Mutating a minibinder against a YcfA family protein

The target was a YcfA family protein from Candidatus Peregrinibacteria, possibly a single domain of it.

Target sequence: MIPKFPRMSSREVVTLLHEHGFHDARQRGSHLILIHPESGKHVVVPVGKKDLPIGTAKAIFRAAGIDVS

Starting design: SEEELEEEGISSLVAALYRIFKGLGLPDETLREMVEEMGEEYWELAGGNPALVIAIAKRYYEKVKKFDIDADTKFTLVMNAMTAELEERRAAQ

The predicted pose of the binder on its target:
């Protein structure tokens, strides 16, 4: 099966979240919590992953309110 | 006081989330820190309804426990799915 969007690293996901107004808030172990100050939305990204499972990346963007169709 | 009751409710929710997710394979300290951090957020999103948060947590845990992926990515999938669902439920009110 061909994925609907590209596999992304943790670094790429965080970059996209920064571009959408999210800021690094806290890190707990290998988990980075980002907050969007205007909306108060929280998302969690596992740091240091070179290739995130697509379901994990989709869950992050869904929580962030970023439309990835 | 109302503040003290809220703090106790959040602490009880955090303990429940810890118990639900301890089987995912995260280091214990990381799990404790994360459920403490996210439990307050989930309490707020659920309007102070810990039973809703617990029910959702159990459902997502059951869905991911069989996935052949590492514990960190499982946990983040669950945490973000819970956030999204609670946000969507609140928006539908």

The 93-residue binder met the target mainly through helices 2 and 4. On helix 2, Met34 lay against target Arg28, His31, Ile33 and Val44, while Glu37 formed salt bridges with target Arg26 and Arg28. Helix 4 ran from Asp72, beside target Ser30, His31 and Lys49, along the target's helical surface to Glu87 and Glu88, which paired with target Lys41 and Arg62.

All structures and binding changes described here came from computational prediction, and none was measured in the lab. Mutations refer to the binder, and each variant was built on and compared with the baseline, the best design up to that point.

1. L24A/M34K ranked far worse, and no reliable bound pose emerged. Leu24, in helix 1, had made no steady contact with the target, whereas Met34 had rested on target Arg28, His31, Ile33 and Val44. Lysine brought a positive charge to that partly nonpolar patch, but this variant alone could not separate the two mutations.

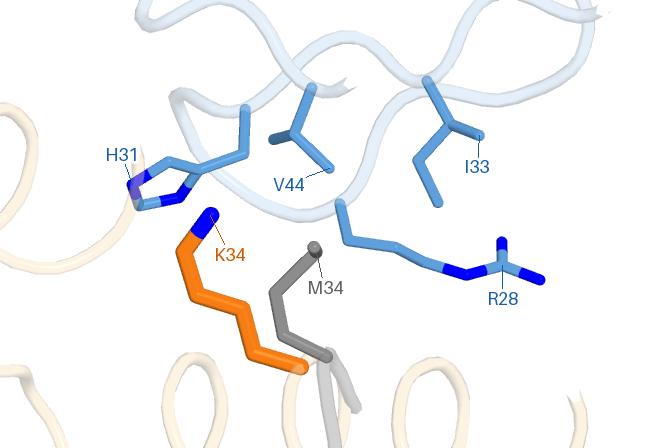
M34K overlaid on the baseline pose near target Arg28, His31, Ile33 and Val44, with the old side chain gray, the new one orange and target residues blue. These views use one predicted model apiece and draw its polar contacts as dashes; the text follows the consensus of the predictions, so the two can differ.

2. M34K alone was predicted to bind far worse, again without a dependable pose. Methionine is flexible and uncharged, well suited to lying against target Ile33 and Val44. Lysine has a similar reach, but its charged tip probably paid a price for leaving water and approaching target Arg28.

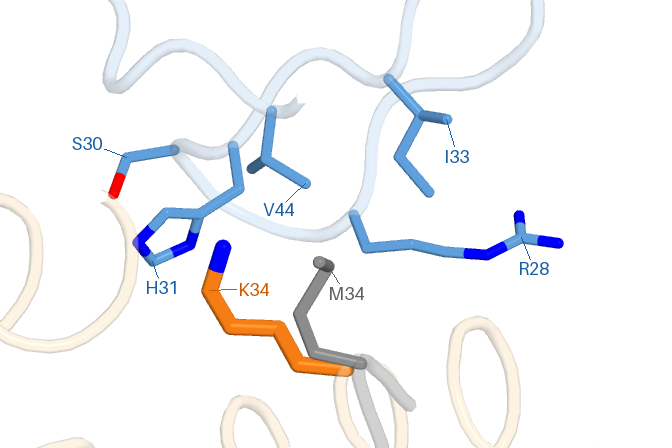
M34K overlaid on the baseline pose, with target Arg28, Ser30, His31, Ile33 and Val44.

3. L24A alone also ranked far worse, and the binder could not be placed with confidence. Since Leu24 had no steady target partner, interface contacts did not explain the loss. The leucine may have supported the binder's own fold, with alanine leaving a gap between its helices.

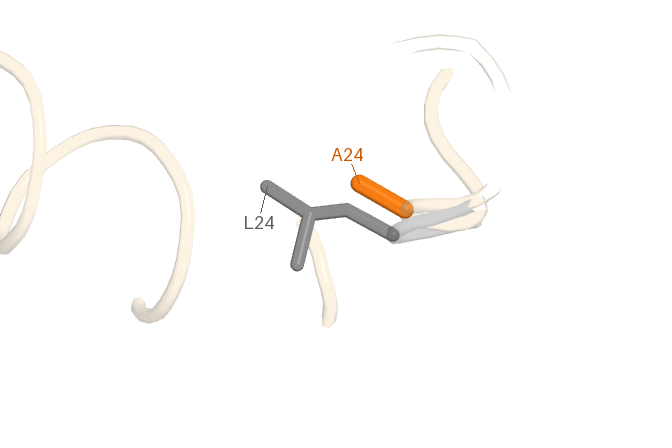
L24A, with no target residue close enough to be drawn.

4. F21Y/E41L was predicted to bind better and became the baseline. Position 21, in helix 1, made no steady target contact with either side chain. On helix 2, Leu41 lay against target His42 as the glutamate had, perhaps offering the ring a better nonpolar surface. Binder Asp72 also gained a backbone hydrogen bond with target His31. Neither mutation was tested alone, so the credit stayed with the pair.

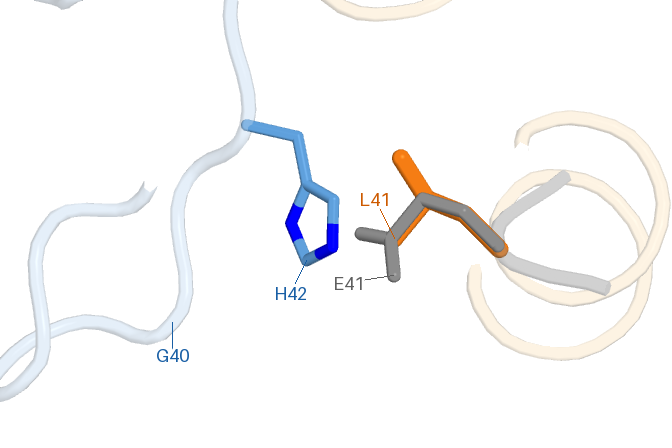
E41L beside target Gly40 and His42.

5. With I20L/L77Q, predicted binding was stronger, and both mutations were carried forward. Position 20, in helix 1, stayed out of steady contact. On helix 4, Gln77 kept the leucine's packing against target Gly55 and Thr56 and added hydrogen bonds to Thr56, including its backbone. Binder Thr73 meanwhile lost its backbone hydrogen bond with that residue and its contact with target Lys49. The new amide bonds may have helped, although I20L could also have contributed.

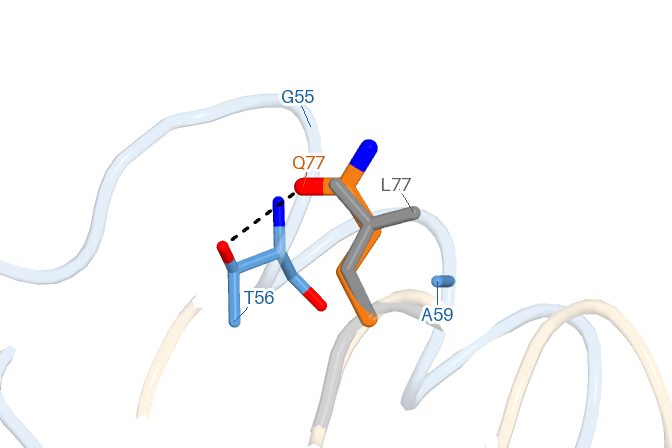
L77Q with target Gly55, Thr56 and Ala59.

6. M34K, now on the updated baseline, was expected to be a far weaker binder. No trustworthy pose replaced the one in which Met34 covered target Arg28, His31, Ile33 and Val44. The gains made elsewhere apparently could not offset a charge at this site.

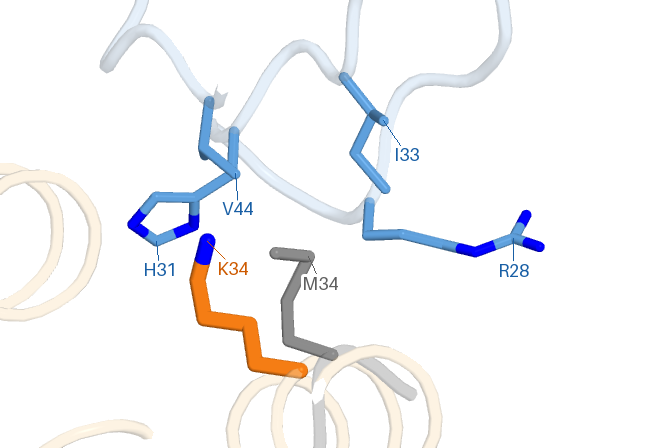
M34K overlaid on the baseline pose among target Arg28, His31, Ile33 and Val44.

7. M34V/N80D ranked far worse and gave no convincing pose. Valine, though nonpolar, is shorter than methionine and may not have spanned the same patch. Asn80, on helix 4, had hydrogen-bonded to the backbone of target Val44 while nestling against Val44, Ala59, Ile60 and Ala63. Aspartate lacks the amide's hydrogen bond donor and would put a charge in these nonpolar surroundings. Either mutation could have been responsible.

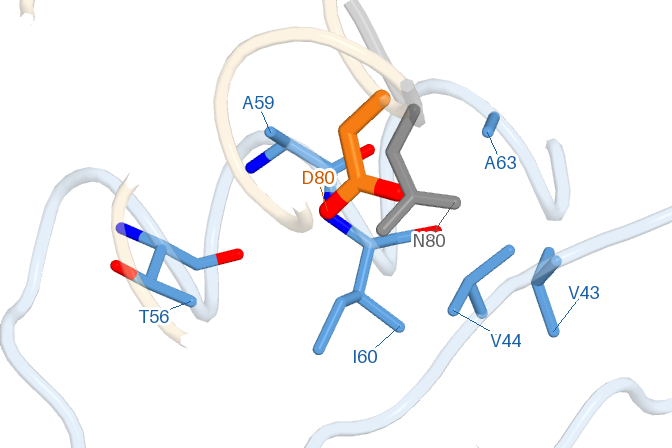
N80D overlaid on the baseline pose, with target Val43, Val44, Thr56, Ala59, Ile60 and Ala63.

8. Predicted binding was weaker for A84L/E87Q. Late in helix 4, Leu84 touched the same target residues as the alanine, Arg62 and Ala63, while Gln87 gave up the salt bridge to target Lys41 and only grazed the surface. Binder Thr76 also slipped from target Val45, Thr56 and Ile60 toward His31. The lost charge pair was a plausible cause, as was a nudge to the helix from the bulkier leucine.

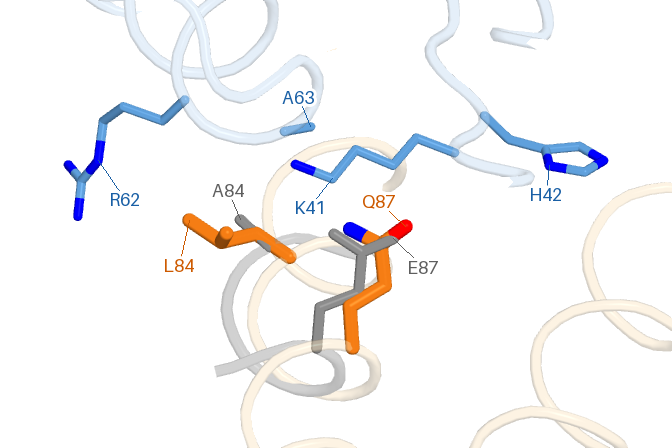
A84L/E87Q with target Lys41, His42, Arg62 and Ala63.

9. D72E/A84T was predicted to bind far worse, leaving the binder's placement uncertain. At the start of helix 4, Asp72 had hydrogen-bonded with target Ser30 and His31 and formed a salt bridge with Lys49. Glutamate keeps the charge but reaches farther, which may have spoiled that geometry. Threonine also added a branched side chain where Ala84 had sat against target Arg62 and Ala63.

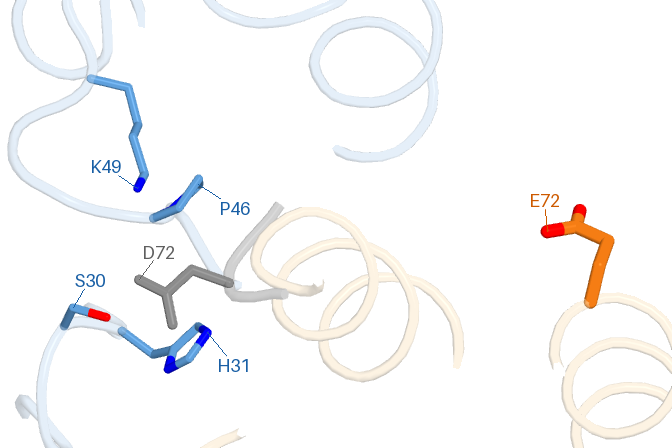
D72E overlaid on the baseline pose near target Ser30, His31, Pro46 and Lys49.

10. D72E/E88Q likewise ranked far worse, with no reliable pose. Besides lengthening Asp72, it removed the charge that had paired binder Glu88 with target Arg62. Two large losses sharing D72E suggested that the short aspartate mattered, though that mutation was never isolated.

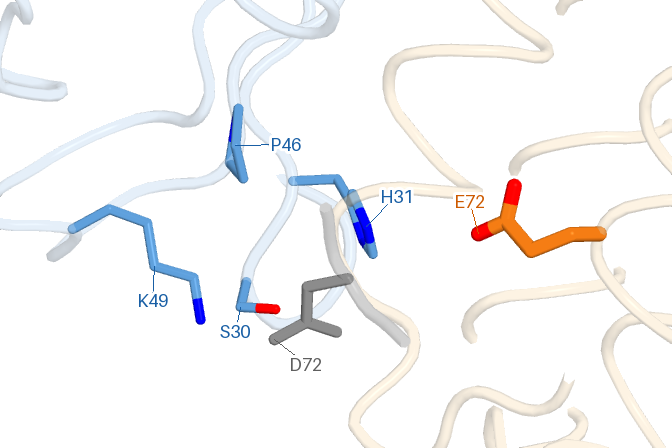
D72E overlaid on the baseline pose, with target Ser30, His31, Pro46 and Lys49.

11. E37T was expected to be a weaker binder. On helix 2, threonine still touched target Ile33 and made a hydrogen bond to Arg28, but the glutamate's salt bridges to target Arg26 and Arg28 were gone. A short, neutral side chain seemed a poor substitute for an acid able to reach both arginines.

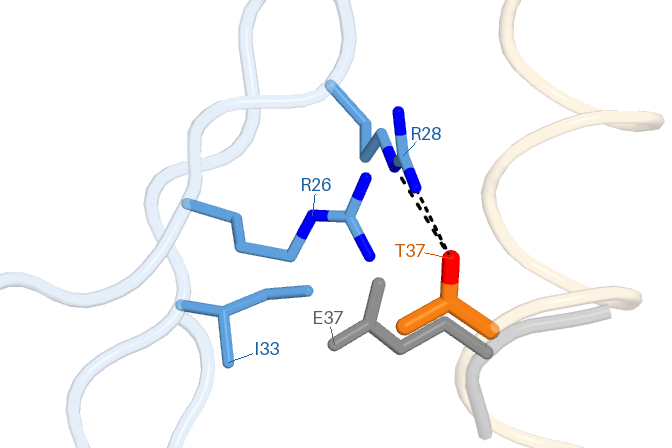
E37T with target Arg26, Arg28 and Ile33.

12. For E37Y/L41F, predicted binding was far weaker. Tyr37 kept only the contact with target Ile33, losing the salt bridges, while Phe41 lay on target His42 as leucine had. Binder Leu26 left target His31, and binder Thr76 left target Val45 and Thr56. Losing the acid probably hurt again, and the bulky rings may have shifted the fit as well.

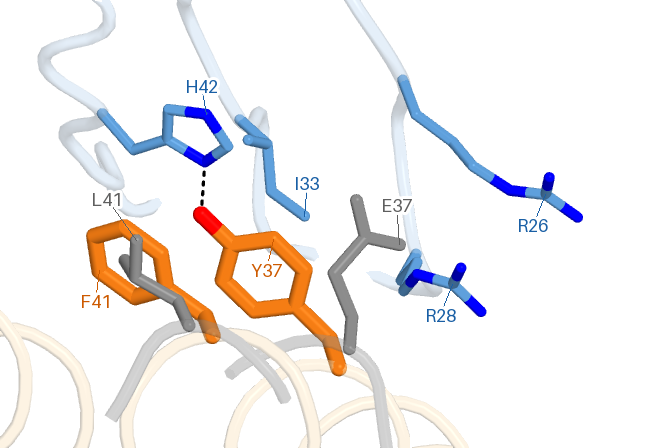
E37Y/L41F with target Arg26, Arg28, Ile33 and His42.

13. E33M/T83I ranked about the same, so the baseline was retained. Met33, on helix 2, leaned on target Arg28 just as the glutamate had, without a salt bridge in either case. Ile83, on helix 4, kept target Ala63 and also reached His42, but binder Asp72 lost its backbone hydrogen bond with target His31. These positions may have been tolerant, or gains and losses may have cancelled.

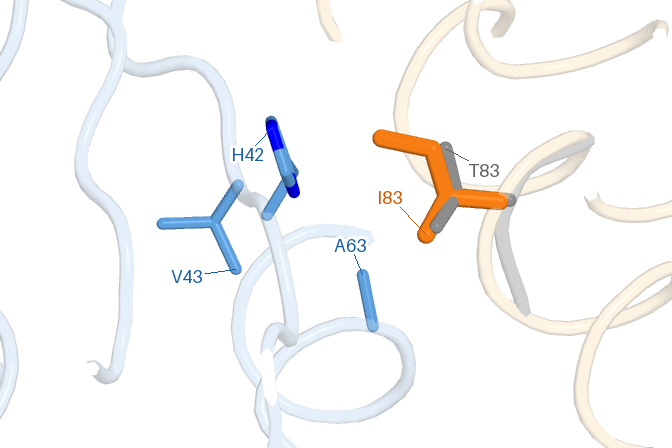
T83I beside target His42, Val43 and Ala63.

14. T76A was predicted to bind better and became the baseline. On helix 4, Thr76 had touched target Val44, Val45, Pro46, Thr56 and Ile60, whereas alanine touched only Pro46. Binder Leu26 also lost contact with target His31. The contacts therefore did not explain the gain. Alanine favors a helix more than threonine does, and it may also have relieved crowding or spared a hydroxyl group from burial.

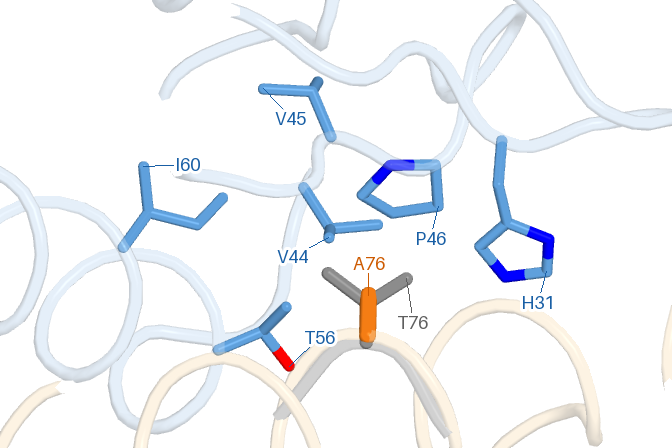
T76A with target His31, Val44, Val45, Pro46, Thr56 and Ile60.

15. F75W/Q77N was expected to be a far weaker binder. On helix 4, Trp75 rested on target His31 as phenylalanine had. Asn77, shorter than glutamine, lost the hydrogen bonds to target Thr56 and only brushed Gly55, Thr56 and Ala59. The shorter reach may have mattered, but so might the larger ring at position 75.

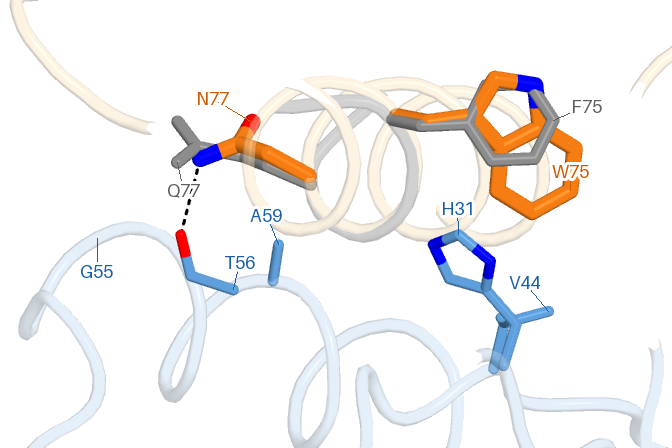
F75W/Q77N with target His31, Val44, Gly55, Thr56 and Ala59.

16. Q77L/A81L left predicted binding about the same and was not kept. Leu77 lost the hydrogen bonds to target Thr56, but Leu81, a turn along helix 4, settled on target Ala59, which alanine had hardly reached. Binder Met79 and Leu26 gained contacts with target Val44 and His31 respectively, while binder Tyr60 and Ile69 lost theirs with target Arg62 and Pro53. New packing may have compensated, and the Gln77 hydrogen bonds did not appear indispensable.

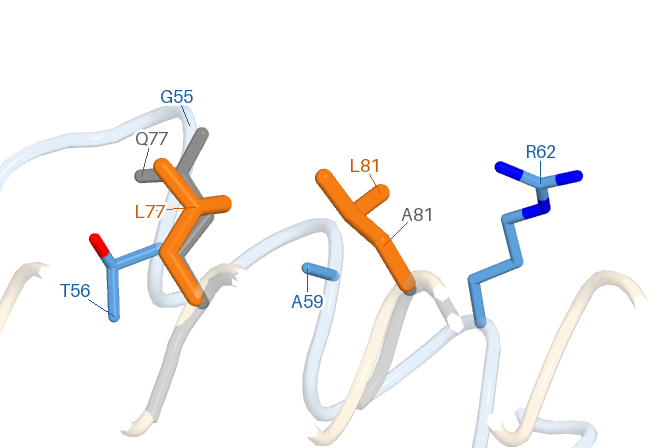
Q77L/A81L with target Gly55, Thr56, Ala59 and Arg62.

17. M34K/E87N ranked far worse. Lys34 hydrogen-bonded to target His31 and the backbone of Arg28, but abandoned the methionine's packing on Ile33 and Val44. Asn87 lost the salt bridge to target Lys41. Binder Glu37 and Met38 also came away from target Ile33 and Val44, and binder Asp72 lost its pairing with target Lys49. As the earlier lysine variants suggested, position 34 seemed to need nonpolar packing, and new hydrogen bonds did not replace it.

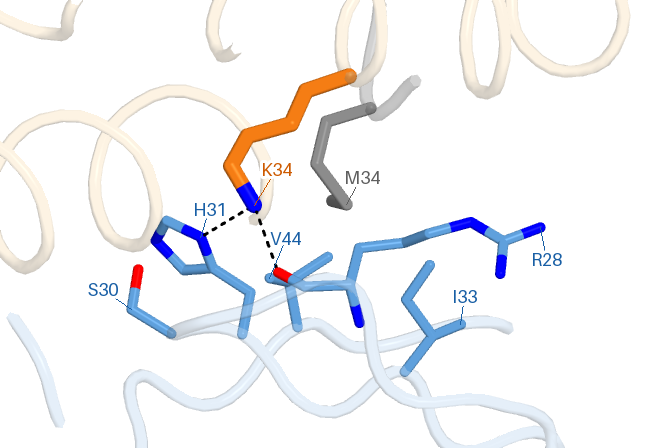
M34K with target Arg28, Ser30, His31, Ile33 and Val44.

The best design overall was variant 14, carrying I20L/F21Y/E41L/T76A/L77Q. It ranked far better than the starting design, and its interface was predicted with confidence.

Final design: SEEELEEEGISSLVAALYRLYKGLGLPDETLREMVEEMGELYWELAGGNPALVIAIAKRYYEKVKKFDIDADTKFAQVMNAMTAELEERRAAQ

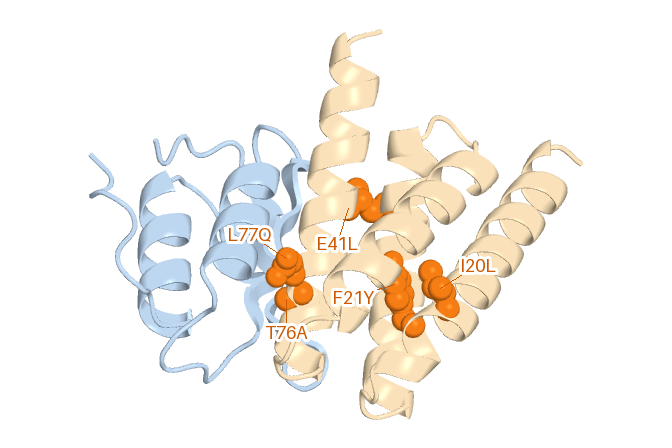
The whole final complex, with the target pale blue, the binder pale orange and side chains that differ from the start as orange spheres.

Against this target, the predictions favored a nonpolar center bordered by acidic side chains. On binder helix 2, that meant a long, uncharged Met34 over target Ile33 and Val44, and Glu37 reaching target Arg26 and Arg28. On helix 4, the clearest preference was for a small alanine at position 76, against target Pro46. Evidence from paired mutations also supported the short Asp72 beside target Ser30, His31 and Lys49, the neutral amide of Asn80 at the target Val44 backbone, and Glu87 and Glu88 opposite target Lys41 and Arg62. Binder Leu41 and Gln77 each arrived in a favorable pair, although leucine at 77 did about as well when accompanied by Leu81.

The predictions argued most firmly against lysine at binder position 34, removing the acid at 37, and trimming Leu24 to alanine despite its lack of steady target contact. More tentatively, they disfavored lengthening Asp72, placing a charge at 80, and combining tryptophan at 75 with asparagine at 77.